Client: The target is a DUF488 domain-containing protein from the Terrabacteria group.

Target sequence: MSILDVQTKRVYEPPGPEDGKRILVDRLWPRGPAKEKAHLDAWMREAAPSPQLCTWFSHKPERFQEFRISYLKELAENPIKHEHVEQLYREATKGRVTLLYAAKHPTCNHAVVLEEAIRNLRP

Starting minibinder: MSQEERYFREFKRLREEGIEAGKSEVFLLEFSAQDAYTYEMKDKAVDRLFEEFPELKERIIMEFDDDRELYRLYIKLPEQ

Structure prediction before any mutation:
Amino acid sequence: MSILDVQTKRVYEPPGPEDGKRILVDRLWPRGPAKEKAHLDAWMREAAPSPQLCTWFSHKPERFQEFRISYLKELAENPIKHEHVEQLYREATKGRVTLLYAAKHPTCNHAVVLEEAIRNLRP
Amino acid sequence: MSQEERYFREFKRLREEGIEAGKSEVFLLEFSAQDAYTYEMKDKAVDRLFEEFPELKERIIMEFDDDRELYRLYIKLPEQ
């Protein structure tokens, strides 16, 4: 039995009741439906990767492994980002948390790395 | 004048002009995904806009064009 329920989902996919808590983890609002139609429970923009890391990564899959290492480091060492990881962990023990993101690539994106950080917070 | 300050003033001016023109949305800026300087300067300018106009947090929209590797930035304006 798992006590931690967290997943990622693209913000453009239809919301559903099986999403649980829907939390946007992009730094800026994505182009798409208005806030009330997105059915967000929260927007944790400060959990997103730093602007410097985003511009270096530039959505290039060949840079994903280095991006992942750097972002995990940001999540562990930046006090604000780390507090968000802890908050997301606590929510994920209470029910499903769905991390929403706008990026097109389903596996080479920051939300997948954030999910990893949450799952590894308490092995 | 810093580039951050130029963007901050320009974005405010574009917003004001869009409101006066009755527009629903205003284009602010388009830049290469690899242009780290522009990304940083617009990010700082946007943060200052959020401090002055907190309601803009959900109205300033960023879009990534995968095919062209470009970011585009807009403001959604209130309906009137």

Consultant: Every structure and binding verdict here comes from a computed prediction of the interface, not a measurement.

Client: What do A36F, D43Y and I61V do to the starting binder?

Consultant: Together they are predicted to weaken binding. Originally, binder Ala36 rests on target Thr55, Asp43 forms a salt bridge with target Arg27, and Ile61 lies against target Trp29 and Arg31. The candidate cannot be placed reliably, so its contacts are unknown. Two new aromatic rings may crowd the binder's second helix against the target, but no single change can be blamed.

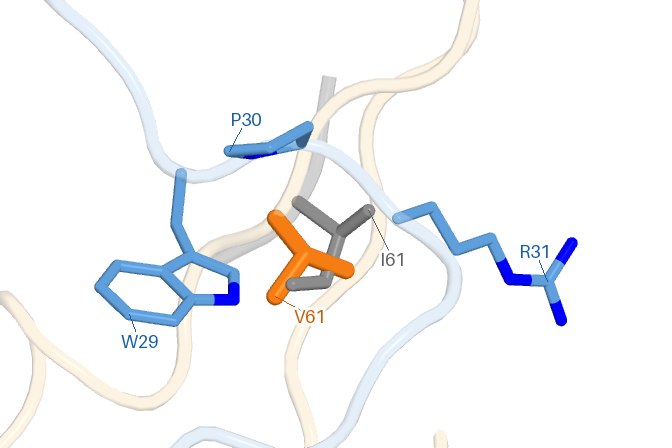
Binder change I61V, with the old side chain gray, the new one orange, and target Trp29, Pro30 and Arg31 blue. The close-ups each come from a single predicted structure, whose polar contacts are dashed; the text counts only contacts that most of the models share.

Client: What about E58D alone?

Consultant: That is expected to reduce affinity, so the starting design remains the current lead. Glu58, in a binder loop, touches target Trp29 and makes a salt bridge with target Lys35. Aspartate keeps the charge with less reach, which may cost that bridge, though the modelled arrangement is too uncertain to tell.

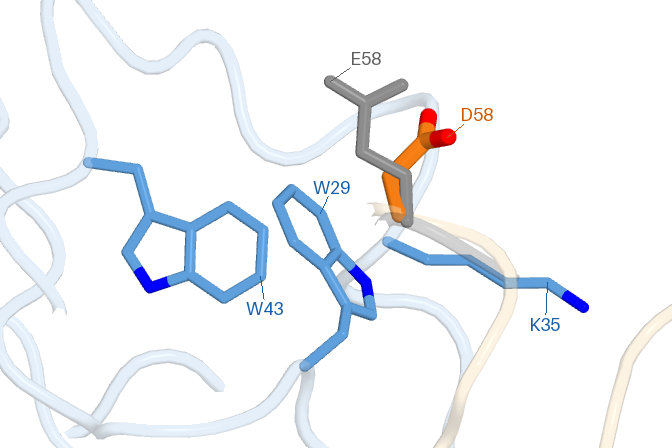
Binder change E58D beside target Trp29, Lys35 and Trp43.

Client: How does K42M fare?

Consultant: It is predicted to strengthen binding greatly and becomes the current lead. On the binder's second helix, Lys42 only grazes target Leu28, whereas Met42 packs against it. A flexible, uncharged side chain probably suits that hydrophobic neighbor better. Binder Glu40 also gains a hydrogen bond to target Gln52.

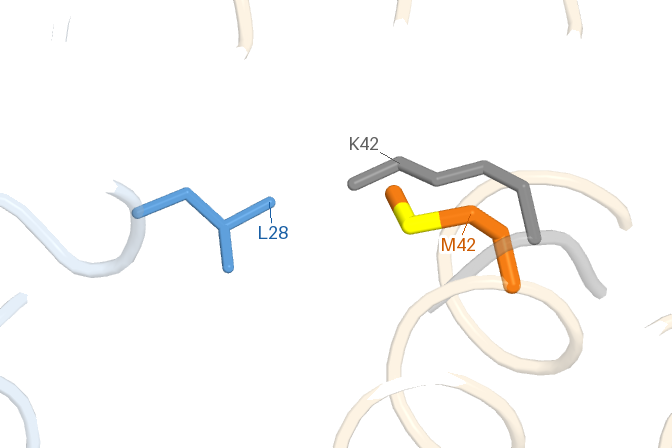
Binder change K42M beside target Leu28.

Client: And adding Q34N, E58D and R59K?

Consultant: These loop changes are expected to enhance affinity, and all three carry forward. Binder Asn34 keeps glutamine's hydrogen bond to target Ser58, and position 59 has no lasting contact either way. Binder Asp58 still touches target Trp29 and Lys35 but loses the salt bridge. The contacts don't explain the gain. Since E58D alone sets the starting design back, its effect may depend on the surrounding sequence.

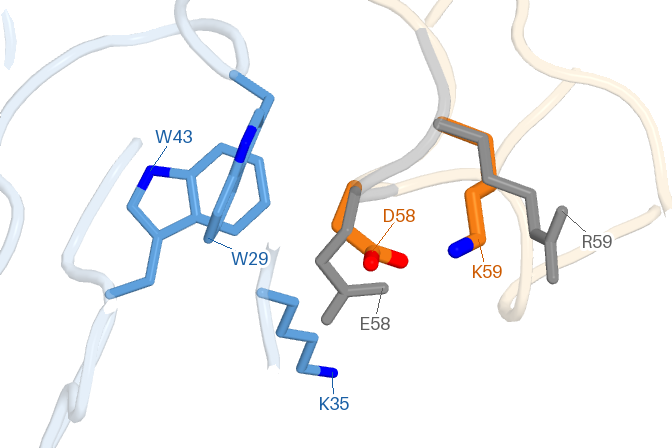
Binder changes E58D and R59K, with target Trp29, Lys35 and Trp43.

Client: What happens with D43I, I61A and M62L?

Consultant: Predicted binding is about the same, so the current lead stays. Binder Ile43 trades the salt bridge for packing on target Arg27 and Leu28. On the binder's second strand, Ala61 retains isoleucine's partners, and Leu62 adds a backbone hydrogen bond to target Arg31. Losses elsewhere may offset this: binder Asn34, Tyr39 and Asp47 lose their links to target Ser58, Cys54 and Arg27, respectively.

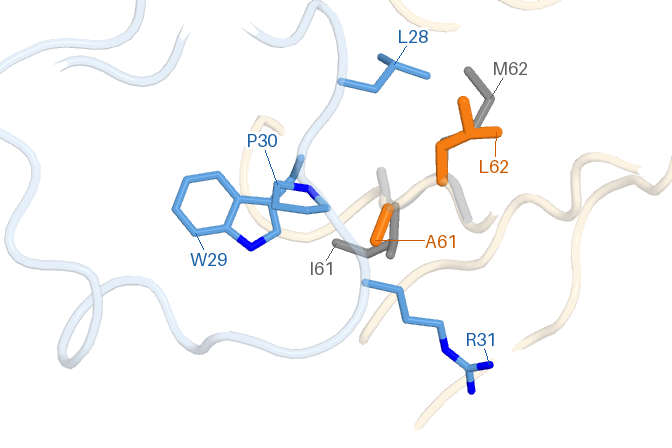
Binder changes M62L and I61A along target Leu28, Trp29, Pro30 and Arg31.

Client: How about E25R, A36D and F64Y?

Consultant: This candidate is predicted to weaken binding sharply. In the current lead, binder Glu25 pairs with target Arg31, Ala36 meets target Thr55, and Phe64 leans on target His59. No trustworthy placement emerges afterward. Plausibly, Arg25 repels the target arginine and Asp36 puts charge into a snug spot, but their effects aren't separated.

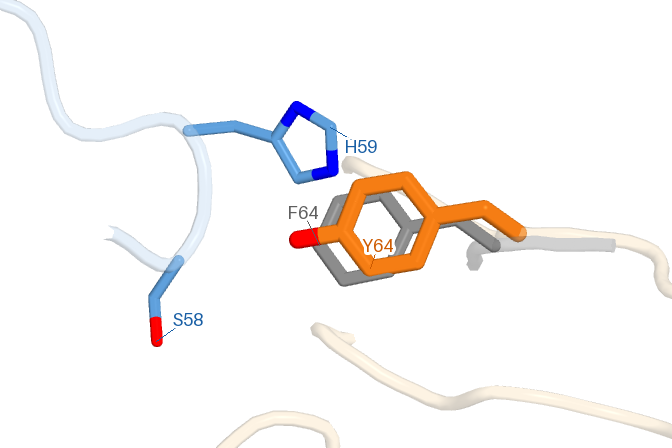
Binder change F64Y near target Ser58 and His59.

Client: What does M62L do by itself?

Consultant: It leaves expected affinity essentially unchanged, and Met62 stays. Either binder residue packs against target Leu28 and bonds backbone to backbone with target Trp29, so leucine seems an adequate hydrophobic substitute. A new contact between binder Lys57 and target Trp43 brings no evident benefit.

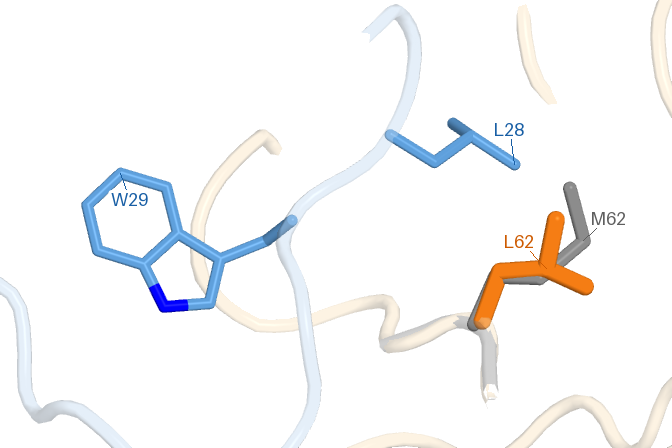
Binder change M62L beside target Leu28 and Trp29.

Client: What comes of I61A, Y74W and K76R?

Consultant: The trio is predicted to strengthen binding and becomes the current lead. On the binder's third strand, Lys76 has no regular partner, but Arg76 hydrogen-bonds to the backbone of target Gly32 and rests on target Ala34. Arginine's long reach and multiple donors may help, though this change isn't isolated. Binder Ala61 still meets target Trp29 and Arg31, and Trp74 replaces tyrosine against that same arginine. Binder Asn34 and Glu40 lose their hydrogen bonds to the target.

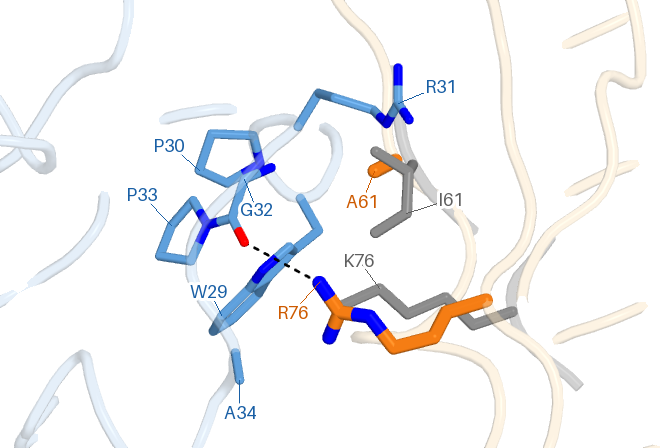
Binder changes I61A and K76R along the target stretch from Trp29 to Ala34.

Client: And N34Q, E63Q and D66W?

Consultant: They are expected to reduce affinity. Binder Gln63 still touches target Arg31, and Trp66 lies against target His59 and Lys104, but the salt bridges from binder Glu63 to target Arg31 and binder Asp66 to target Lys104 disappear. Binder Gln34 and Ala33 gain hydrogen bonds to target Ser58. The lost charge pairs may outweigh those additions.

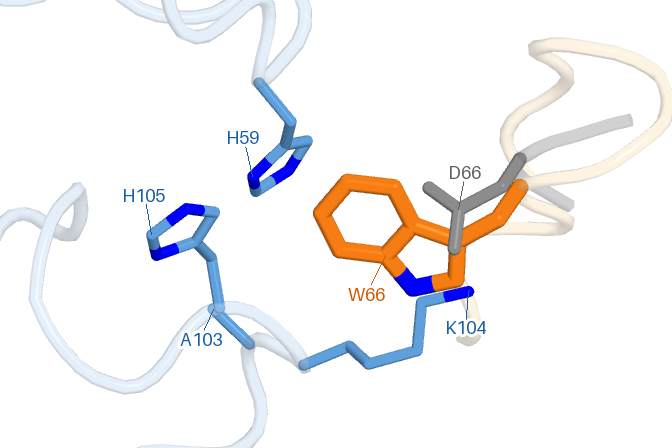
Binder change D66W among target His59, Ala103, Lys104 and His105.

Client: Where do F8Y, D43I and Y71R leave things?

Consultant: With a new current lead, as they are expected to enhance affinity. Binder Ile43 again exchanges a salt bridge for packing on target Arg27 and Leu28. On the binder's third strand, Tyr71 only brushes target Cys54 and His59, while Arg71 hydrogen-bonds to the Cys54 backbone. Binder position 8 makes no consistent contact either way.

Elsewhere, binder Ala33, Ala36 and Glu40 regain target Ser58, Thr55 and Gln52, respectively, while Tyr39 loses target Cys54 and Asp47 loses target Arg27. The second helix may sit better, but the credit belongs to the set.

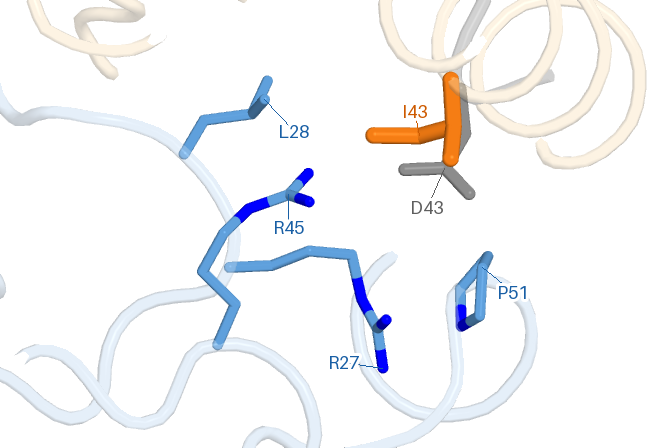
Binder change D43I among target Arg27, Leu28, Arg45 and Pro51.

Client: What is the prediction for E25R, A36I and F50L?

Consultant: They are predicted to weaken binding substantially. Binder Arg25 puts a positive charge near target Arg31, replacing a salt bridge with likely repulsion. Binder Leu50 scarcely reaches target Arg45, where phenylalanine packs. Ile36 keeps the contact with target Thr55, but binder Tyr39 loses it, perhaps through crowding. Binder Phe64 also loses target Ser58, and Arg71 its backbone partner.

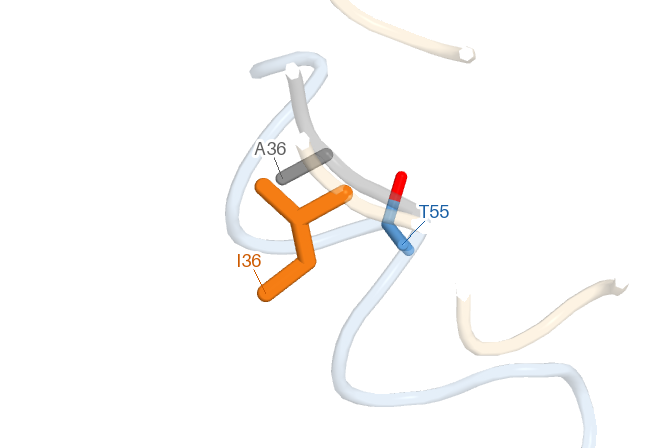
Binder change A36I beside target Thr55.

Client: How do I43M, F50E and I60W compare with the current lead?

Consultant: They are expected to reduce affinity greatly, despite new contacts. Binder Met43 adds target Pro51 to isoleucine's partners, Glu50 replaces aromatic packing with salt bridges to target Arg27 and Arg45, and Trp60 meets target Leu28, whereas Ile60 only skims target Trp29. However, the binder shifts, and its Ala33, Tyr39 and Glu40 lose target Ser58, Thr55 and Gln52, respectively. The new pairings may come at the expense of overall fit.

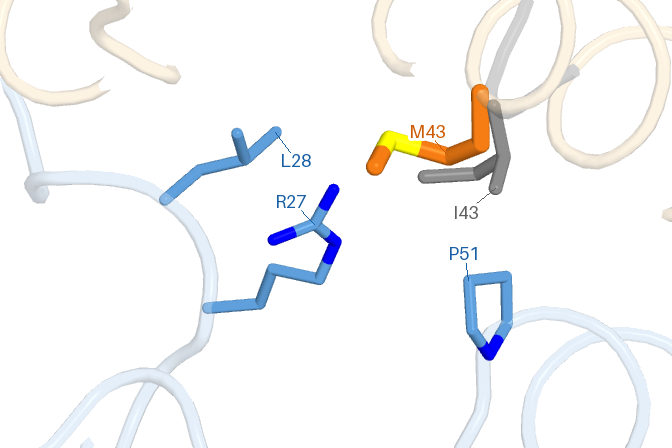
Binder change I43M near target Arg27, Leu28 and Pro51, with the old binder laid onto the new pose.

Client: What about R76P?

Consultant: This one change is predicted to weaken binding severely. Binder Pro76 loses arginine's hold on target Gly32 and Ala34. Proline also lacks a backbone hydrogen-bond donor and may distort the strand. That would fit the more distant losses: binder Arg71 releases target Cys54, and binder Ala33 and Phe64 release target Ser58.

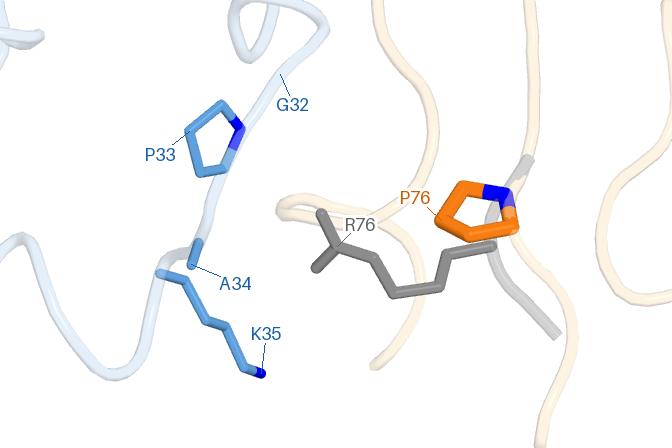
Binder change R76P beside target Gly32, Pro33, Ala34 and Lys35.

Client: And D58E, R76E and Q80R?

Consultant: The combination is expected to reduce affinity. Binder Glu58 keeps target Trp29 but loses Lys35, while position 80 makes no stable contact before or after. Binder Glu76 gives up target Gly32 and Ala34, probably because its side chain cannot donate a hydrogen bond to a backbone carbonyl. The bond from binder Arg71 to target Cys54 goes too.

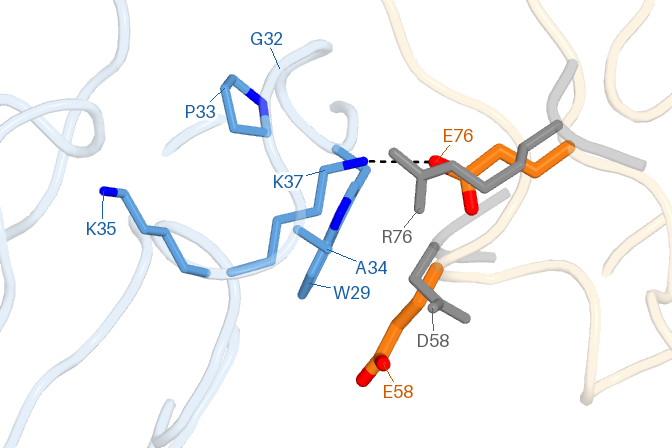
Binder changes D58E and R76E, with target Trp29, Gly32, Ala34 and Lys35.

Client: What does I43V do?

Consultant: It is predicted to weaken binding. Binder Ile43 spans target Arg27 and Leu28, while valine, one carbon smaller, reaches only Arg27. Binder Phe64 and Arg71 also lose target Ser58 and Cys54, respectively. Reaching the target leucine may help seat the binder, although the Met43 candidate shows that it is no guarantee.

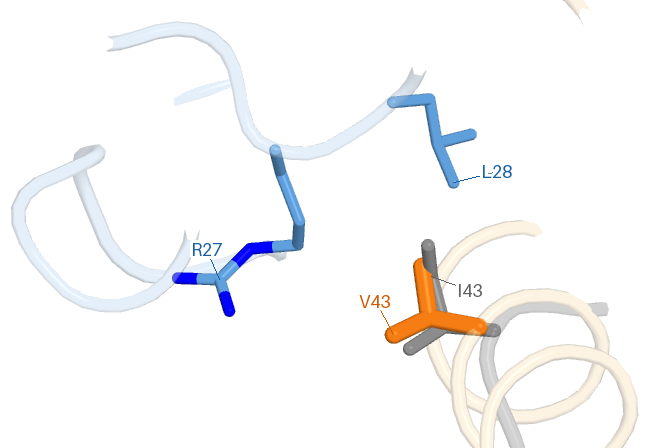
Binder change I43V beside target Arg27 and Leu28.

Client: And M62V?

Consultant: Valine here is expected to reduce affinity. Like methionine, binder Val62 touches target Leu28 and makes backbone bonds with target Trp29 and Arg31, so local contacts don't explain it. Further away, binder Phe64 swaps target Ser58 for Ala102, Asp66 gains packing on target His59, and Arg71 loses target Cys54. Since leucine is tolerated in an earlier lead, valine's shorter shape, branched near the backbone, may be the problem.

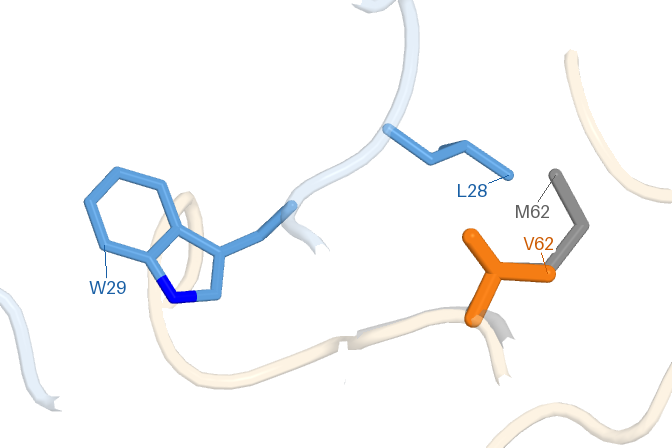
Binder change M62V next to target Leu28 and Trp29.

Client: How do D58N, F64L and R71I fare?

Consultant: They are predicted to weaken binding markedly. Neutral binder Asn58 keeps target Trp29 but loses the positively charged Lys35. Binder Leu64 only grazes target His59 and Ala103, where phenylalanine packs on target Ser58 and His59. Binder Ile71 cannot replace arginine's hydrogen bond to target Cys54. Any of these losses could contribute.

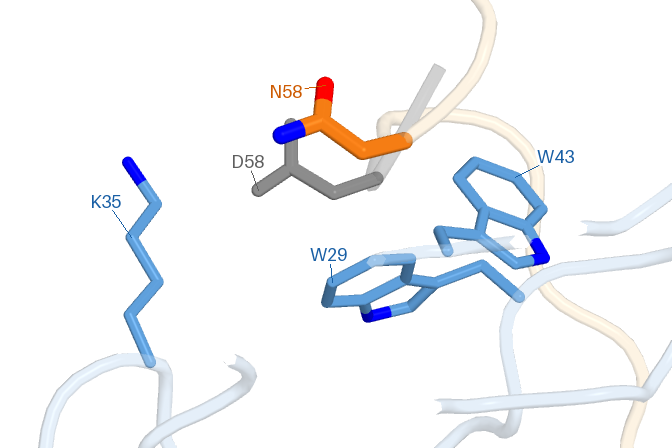
Binder change D58N near target Trp29, Lys35 and Trp43.

Client: Which design comes out best overall?

Consultant: The current lead, carrying F8Y, Q34N, K42M, D43I, E58D, R59K, I61A, Y71R, Y74W and K76R. Its interface is modelled with confidence, and it is predicted to bind far more strongly than the starting design.

Its sequence: MSQEERYYREFKRLREEGIEAGKSEVFLLEFSANDAYTYEMMIKAVDRLFEEFPELKDKIAMEFDDDRELRRLWIRLPEQ

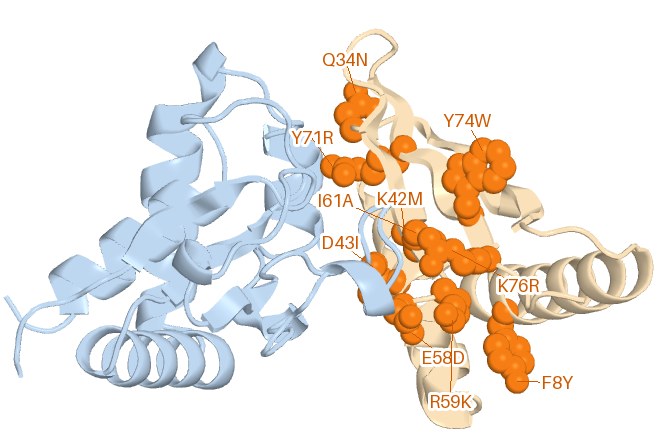
The whole final complex, with the target pale blue, the binder pale orange, and side chains that differ from the start as orange spheres.

Client: So what does this target want from a binder?

Consultant: The predictions favor hydrophobic side chains long enough to reach target Leu28: methionine at binder position 42, the clearest single gain, isoleucine at 43, and methionine or leucine at 62, whose backbone pairs with the target loop. Around target Arg31, they favor acidic binder Glu25 and Glu63 and an aromatic ring at 74, while alanine suffices at 61.

The favored design also uses binder Arg71 and Arg76 to bond with the target backbone at Cys54 and Gly32. Binder Asp47 and Phe50 meet target Arg45, Phe64 covers target Ser58 and His59, Asp58 lies by target Trp29 and Lys35, and small Ala36 shares target Thr55 with binder Tyr39. Many of these preferences rest on grouped changes or contacts alone, so they are tentative.

The predictions argue against proline at binder position 76 and valine at 43 or 62. Less directly, they discourage positive charge at 25, negative charge at 76, bulk or charge at 36, and removing the rings at 50 and 64. They favor new contacts most when the rest of the interface stays seated.